Gripping this site on Redox-active disulfide protein 2, from the Parcubacteria group, is a problem of mixed chemistry. A strand and nearby loops present hydrophobic side chains, yet a binder that covers them must also accommodate polar backbone groups and neighbouring lysines. The binder here is a nanobody. Nothing was measured: every structure and every effect on binding is a model's prediction.

Target: MKIEVIGSGCKKCSNLFELTKVVISEMGIKDAVLYSTDINKIITLGLISSPILTIDDKPILVGILPDKEKLKDIISKNI

Starting nanobody: QVQLVESGGGLVQVGGSLRLSCVVSGSVSSMALMGWYRQAPGKRREMVADIYLNGRTNYAGSVKGRFTISRDNAKKTSYLQMNNVKPEDTGVYYCRLLDGETYWGQGTQVTVSS

In silico complex, binder last:
Amino acid sequence: MKIEVIGSGCKKCSNLFELTKVVISEMGIKDAVLYSTDINKIITLGLISSPILTIDDKPILVGILPDKEKLKDIISKNI
Amino acid sequence: QVQLVESGGGLVQVGGSLRLSCVVSGSVSSMALMGWYRQAPGKRREMVADIYLNGRTNYAGSVKGRFTISRDNAKKTSYLQMNNVKPEDTGVYYCRLLDGETYWGQGTQVTVSS
Repeated sequence: MKIEVIGSGCKKCSNLFELTKVVISEMGIKDAVLYSTDINKIITLGLISSPILTIDDKPILVGILPDKEKLKDIISKNI
Repeated sequence: QVQLVESGGGLVQVGGSLRLSCVVSGSVSSMALMGWYRQAPGKRREMVADIYLNGRTNYAGSVKGRFTISRDNAKKTSYLQMNNVKPEDTGVYYCRLLDGETYWGQGTQVTVSS
């Protein structure tokens, strides 16, 4: 399973990345969480907002930073 | 709150056609991505098709050439046209919306009979 946060390096983006690592660990998922600042990935996905969370290259979250429990819920419903 | 309501499911003969609709209600911003997934009993939910706001589409290999996804942004609706259906197309079809977070519909049953 490929788990990736795509962001500009801003505070919201880095916070999502760190929170995603925490949530993935708590869910017992062994896959690494990747972080990318490659804006071409955002354009290729047809999206205009960051941060983006993808699972297996499918975007599941765009432009928001949820709290931990909400992020856990979002991830669980998309894996 | 955001709700997705699927319609158009039902019984269809092998080789037949069916059109699914998904209407989005509630306050949305961009509706960046709309899509359709399906789940057969005992299997994982799989992507069938999705369509981005800019019109870009993706299809699962198993449905390419047979299914067509489209969207009407004014009506906040996506459509899945299912042609030449096969028994393996049987399952519950779920509408998906990416608007900040992901939203899912309740699902509509499609049953392909021989």

Residues are numbered sequentially along each chain, not by an antibody scheme. Initially, the binder's CDR3 loop lies along target strand residues P59 to V62, CDR2 meets target residues T44 to L47, and CDR1 touches target P59. Every swap is made in the binder, on the current lead, meaning the best design so far.

## Trial 1: E101L and T102R

With E101L and T102R in CDR3, the nanobody is predicted to bind worse. E101 forms a salt bridge with target K70, while T102 hydrogen-bonds to the backbone of target I60. The variant cannot be placed reliably, but losing an acid and adding a positive charge near lysines is plausibly unfavourable.

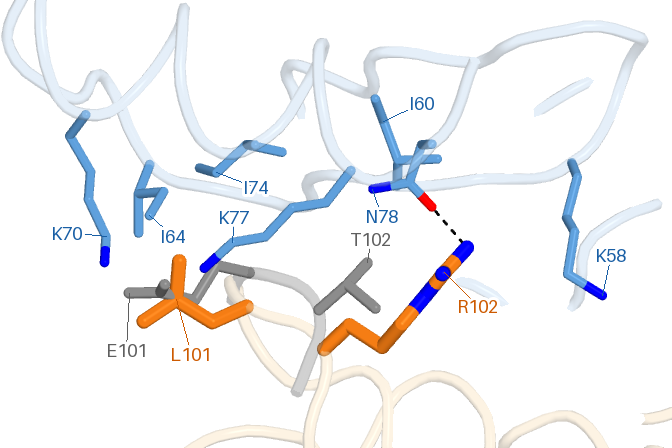
E101L and T102R near target I60, K70 and N78, with old side chains gray, new ones orange and target residues blue. Only one of the repeated predictions is pictured each time, with dashes for its possible hydrogen bonds; the text counts only contacts that most of the models share.

## Trial 2: L53S and G100A

L53S in CDR2 and G100A in CDR3 leave predicted binding about the same. Neither residue at 53 makes lasting contact. A100 retains the backbone hydrogen bond to target V62 and adds packing against target I64, but the starting design remains the current lead.

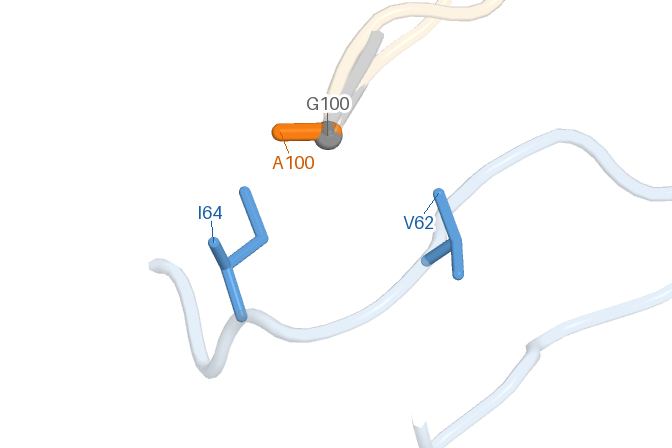
G100A beside target V62 and I64.

## Trial 3: R56L

R56L in CDR2 is expected to bind about as well as the current lead. Arginine's hydrogen bond to the backbone of target T44 gives way to leucine's nonpolar contact with target L45, apparently an even trade. The swap is not kept.

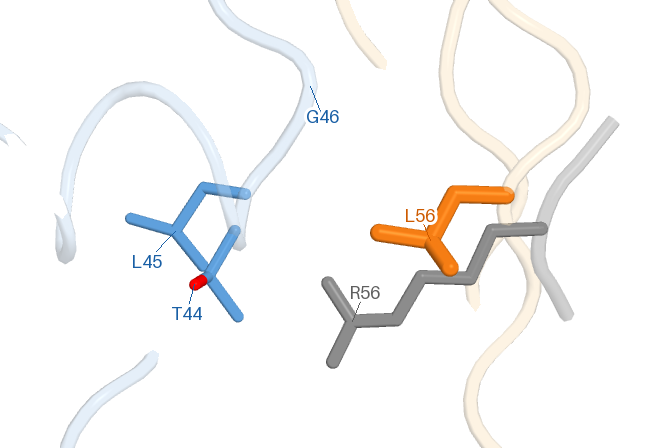
R56L with target T44, L45 and G46.

## Trial 4: G100V and T102V

G100V with T102V makes no appreciable difference to predicted binding, and neither is retained. V100 reaches target I64. V102 rests against target I60 and N78 without threonine's hydrogen bonds, and binder L98 loses target L61. Gains and losses may cancel.

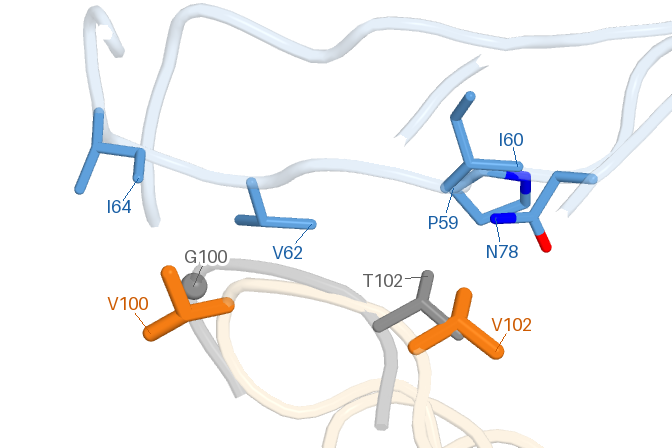
G100V and T102V along target I60, V62, I64 and N78.

## Trial 5: L33Q and Y52W

Combining L33Q in CDR1 with Y52W in CDR2 is expected to give a weaker binder. L33 normally touches target P59, and Y52 covers target L45, G46 and L47. The new arrangement is uncertain; either glutamine's polarity or tryptophan's bulk could disturb this nonpolar patch.

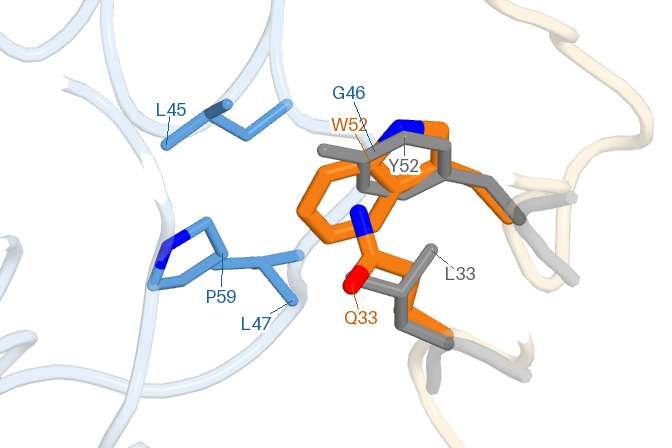
L33Q and Y52W near target L45, L47 and P59.

## Trial 6: Y52W and G100E

Y52W, now paired with G100E, is predicted to bind worse. No dependable structure shows what becomes of Y52's packing or G100's bond to target V62. Suspicion falls on the recurring tryptophan, although a charge near hydrophobic target I64 could also be costly.

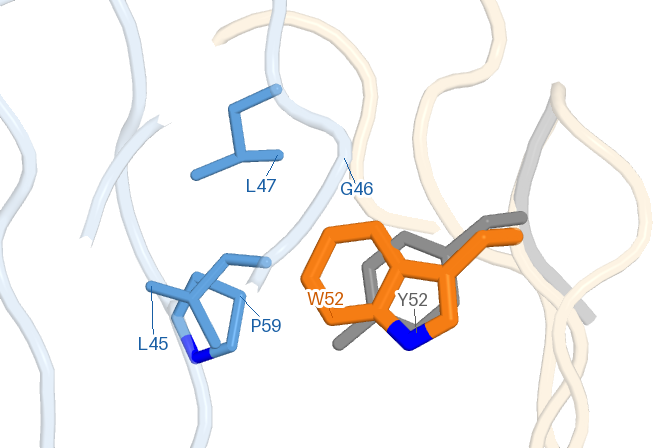
Y52W beside target L45, G46, L47 and P59.

## Trial 7: L33F and D50R

A weaker binder is expected from L33F and D50R. In the current lead, L33 meets target P59 and CDR2's D50 grazes target K58. Phenylalanine might crowd the proline, or arginine repel the lysine, but the modelled complex is too uncertain to say.

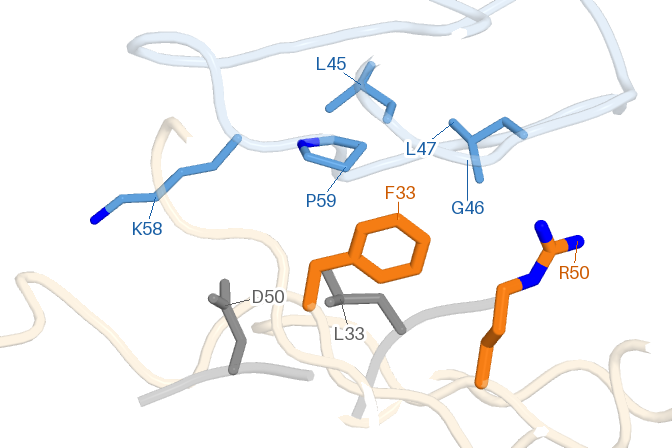
L33F and D50R near target L47, K58 and P59.

## Trial 8: L33T

On its own, L33T is predicted to bind worse. The variant has no trustworthy placement, but shorter, more polar threonine probably covers target P59 less well. All three replacements tried are consistent with a preference for leucine's size and nonpolar character.

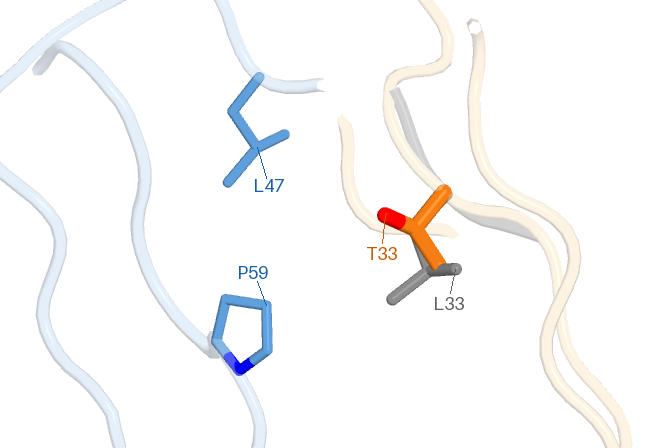
L33T with target L47 and P59.

## Trial 9: N54L

Predicted binding holds steady with N54L in CDR2. Asparagine only brushes target G46, whereas leucine lies against target I48. An added hydrophobic contact does not automatically help, and the starting design is still the current lead.

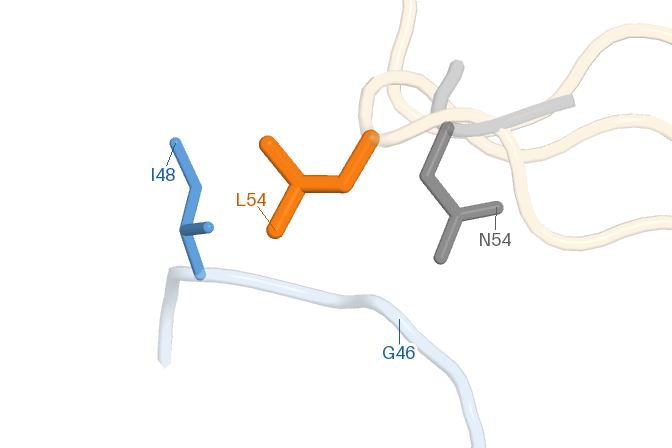
N54L beside target G46 and I48.

## Trial 10: R56I and R96Q

With R56I and CDR3's R96Q, the design is predicted to bind better and becomes the current lead. The arginines give up backbone hydrogen bonds to target T44 and P59, respectively. I56 scarcely reaches target T44, and Q96 has no consistent partner. Binder Y52 shifts from target G46 to P59, while binder N54 settles against that glycine.

These contacts do not readily explain the gain. Removing positive charge near target lysines may help, but neither swap can be credited alone.

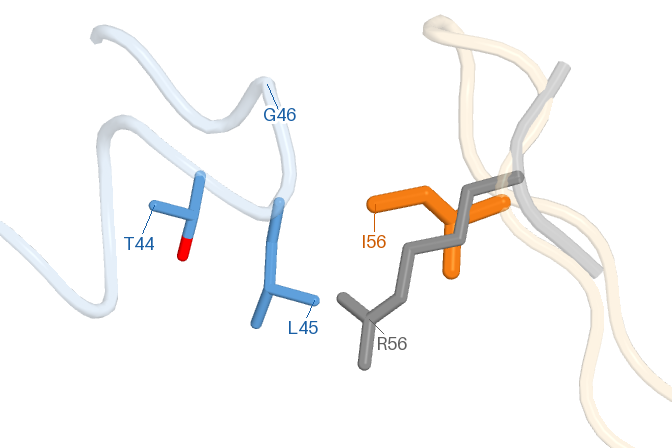
R56I near target T44, L45 and G46.

## Trial 11: L98G and G100R

L98G and G100R in CDR3 are expected to produce a far weaker binder. L98 spans target P59 to V62, and glycine has no side chain to replace it. Although the new geometry is unresolved, stripping that central packing is a likely cause, perhaps compounded by arginine's charge.

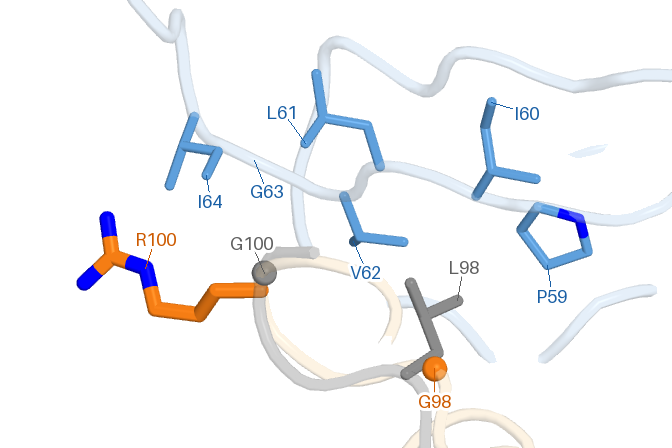
L98G and G100R along target P59 to I64.

## Trial 12: Y52R

The Y52R variant is predicted to bind worse. Tyrosine contacts target L45, L47 and P59; arginine touches target L45 and G46 and hydrogen-bonds to that leucine's backbone. Binder M47, L98 and T102 gain contacts, but the current lead's salt bridge from binder D50 to target K58 disappears. Its loss, along with the ring's packing, probably outweighs the additions.

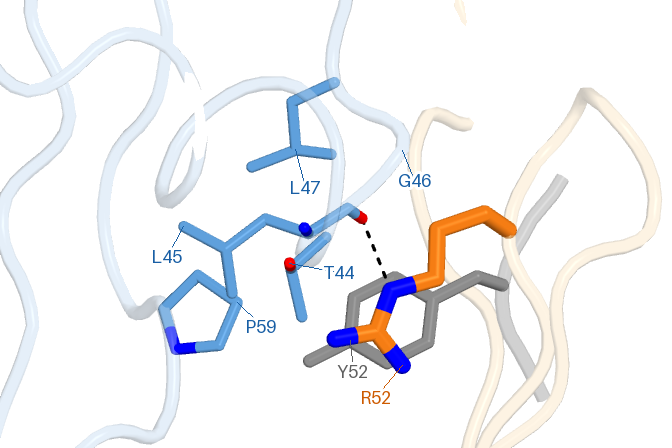
Y52R among target L45, G46, L47 and P59.

## Trial 13: D50Y and T102K

D50Y plus T102K is predicted to bind much worse. Tyrosine cannot reproduce D50's salt bridge to target K58, and lysine puts a long, charged chain where T102 fits against target I60 and N78. Either could matter, and no reliable complex emerges to distinguish them.

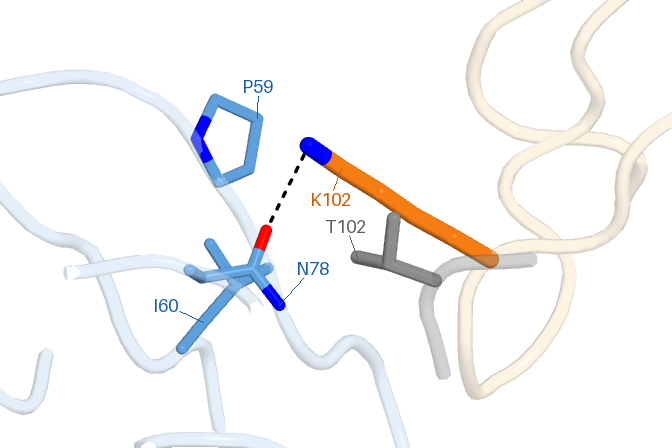
T102K near target P59, I60 and N78.

## Trial 14: A32W and G100L

A32W in CDR1 and G100L are expected to make a stronger binder, and both enter the current lead. Where alanine only skims target L47 and V62, tryptophan covers those residues plus target G46 and I48. L100 preserves the backbone bond to target V62 and reaches target I64. Framework W104 gains a hydrogen bond to the backbone of target K77, while binder N54 and L98 shed some packing. Burying more nonpolar surface plausibly explains the pair's benefit.

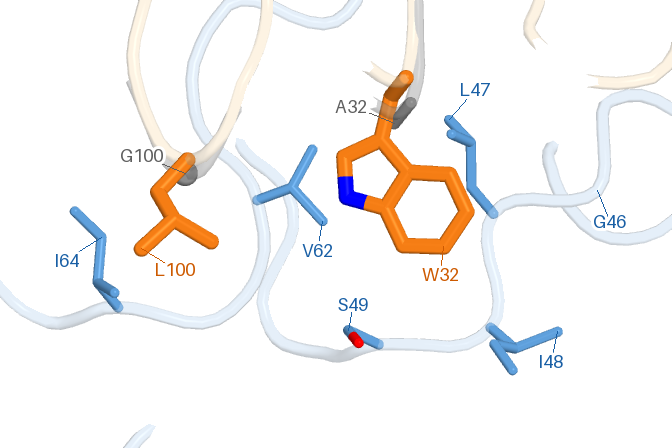
A32W and G100L with target G46, L47, I48, V62 and I64.

## Trial 15: E101Y

E101Y is predicted to bind better and is carried forward. Tyrosine replaces the salt bridge to target K70 with a hydrogen bond, keeps contact with target I74, and adds packing against target L61 and K70. Binder T102 also gains packing on target I60. A ring tipped with a hydroxyl seems well suited to lysine's hydrocarbon stem and charged end.

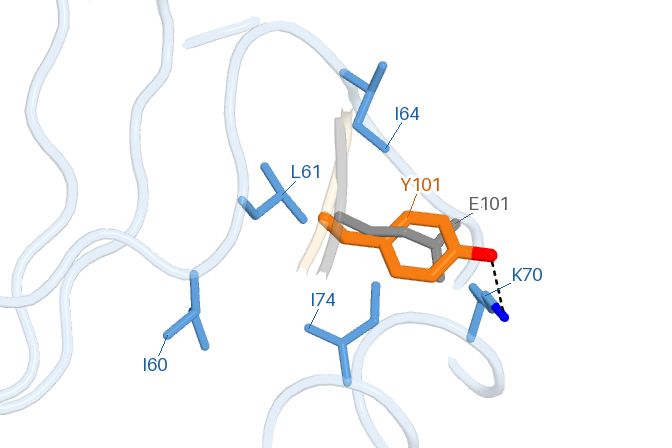
E101Y among target L61, K70 and I74.

## Trial 16: Y52L and L98F

A much weaker binder is expected when Y52L accompanies L98F. One swap removes the ring against target L45 and P59; the other adds bulk over target P59, I60 and V62. Lost packing and crowding are reasonable guesses, since the variant's position remains unclear.

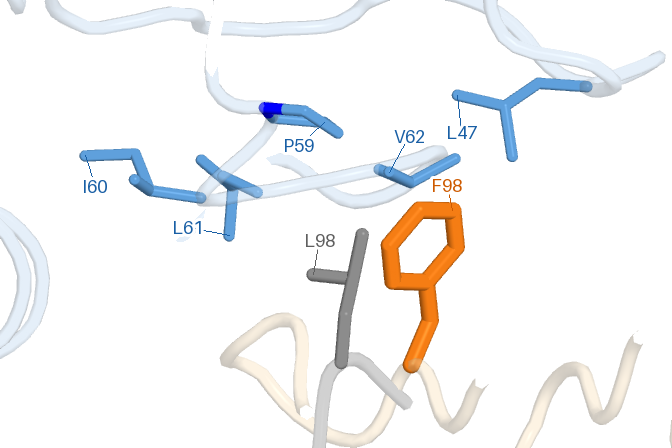
L98F over target P59, I60, L61 and V62.

## Trial 17: Y52V and T102L

With Y52V and T102L, the nanobody is predicted to bind far worse. V52 touches target G46 instead of L45 and P59. L102 keeps the backbone bond to target I60 but exchanges target N78 for K58. Despite some new CDR3 packing, binder D50 loses its salt bridge, and binder R45 and N54 lose hydrogen bonds to the target backbone, suggesting a widespread disturbance.

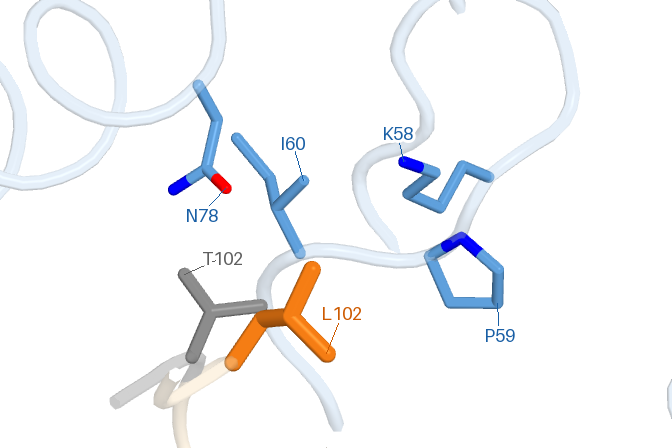
T102L beside target K58, I60 and N78.

## Trial 18: W32L

W32L alone is expected to yield a far weaker binder. Leucine still meets target L47 and V62 but misses G46. Binder N54 loses a hydrogen bond to the backbone of target L45, though binder L33 gains contact with target P59. Hydrophobicity alone appears insufficient here: tryptophan's broad ring probably matters.

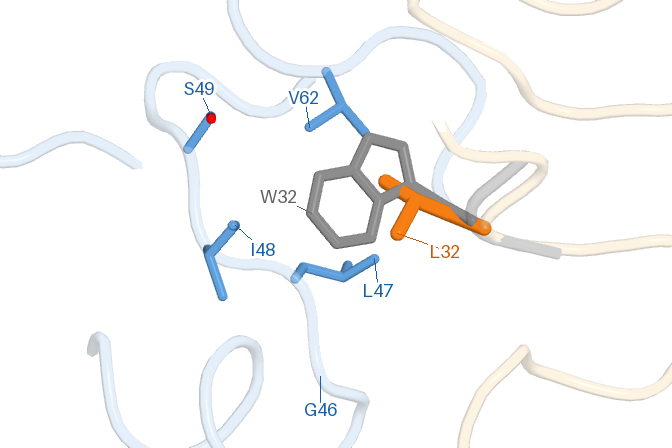
W32L with target G46, L47, I48 and V62.

## Trial 19: S29L and N58D

S29L in CDR1 with N58D in CDR2 is predicted to bind better, and both are kept. Position 29 has no stable target contact before or after. Binder D58 newly grazes target K58, suggesting some electrostatic attraction, while binder L33 and I56 gain packing on target P59 and T44, respectively. The benefit may be partly indirect and cannot be assigned to either swap.

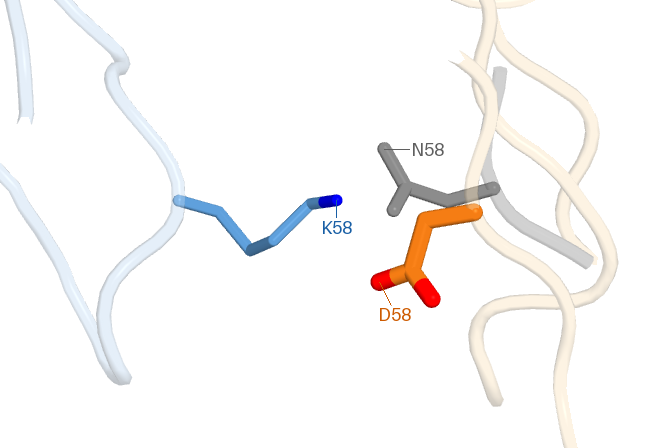
Binder swap N58D near target K58.

## What this target wants

The best design overall carries S29L, A32W, R56I, N58D, R96Q, G100L and E101Y. It is predicted to bind far better than the starting nanobody, with a confidently modelled interface.

Final nanobody: QVQLVESGGGLVQVGGSLRLSCVVSGSVLSMWLMGWYRQAPGKRREMVADIYLNGITDYAGSVKGRFTISRDNAKKTSYLQMNNVKPEDTGVYYCQLLDLYTYWGQGTQVTVSS

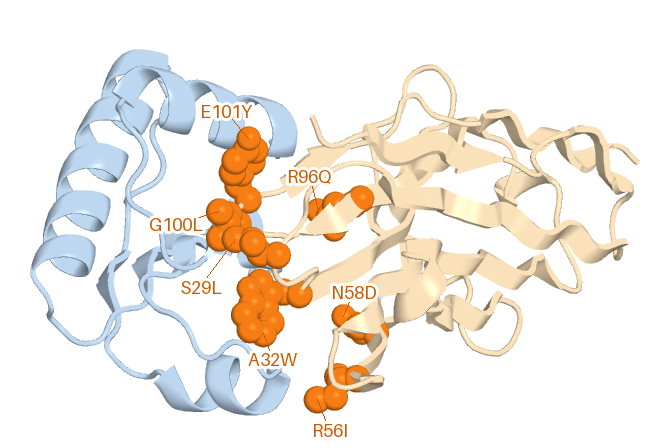
The final complex, with the target pale blue, the binder pale orange and side chains that differ from the start as orange spheres.

The predictions favor a CDR3 that pairs its backbone with target I60 and V62 and covers the adjacent hydrophobic surface. In the binder, that means leucine at 98, tyrosine at 101 against target K70, and compact threonine at 102. Position 100 accepts nonpolar side chains beside target I64, though their separate benefit is unproven.

Around target L45 to I48 and P59, the favored binder residues are tryptophan at 32, leucine at 33 and tyrosine at 52, with isoleucine at 56 alongside. Polar contacts complete the interface: binder D50 pairs with target K58, binder N54 bonds to the backbone of target T44 and L45, and framework R45 and W104 bond to that of target K77.

The predictions argue against shrinking binder W32 or replacing L33 or Y52, and, on evidence from paired swaps only, against changing D50 or L98. Added positive charge also looks unfavourable: every trial introducing arginine or lysine is predicted to bind worse, although most include a second swap.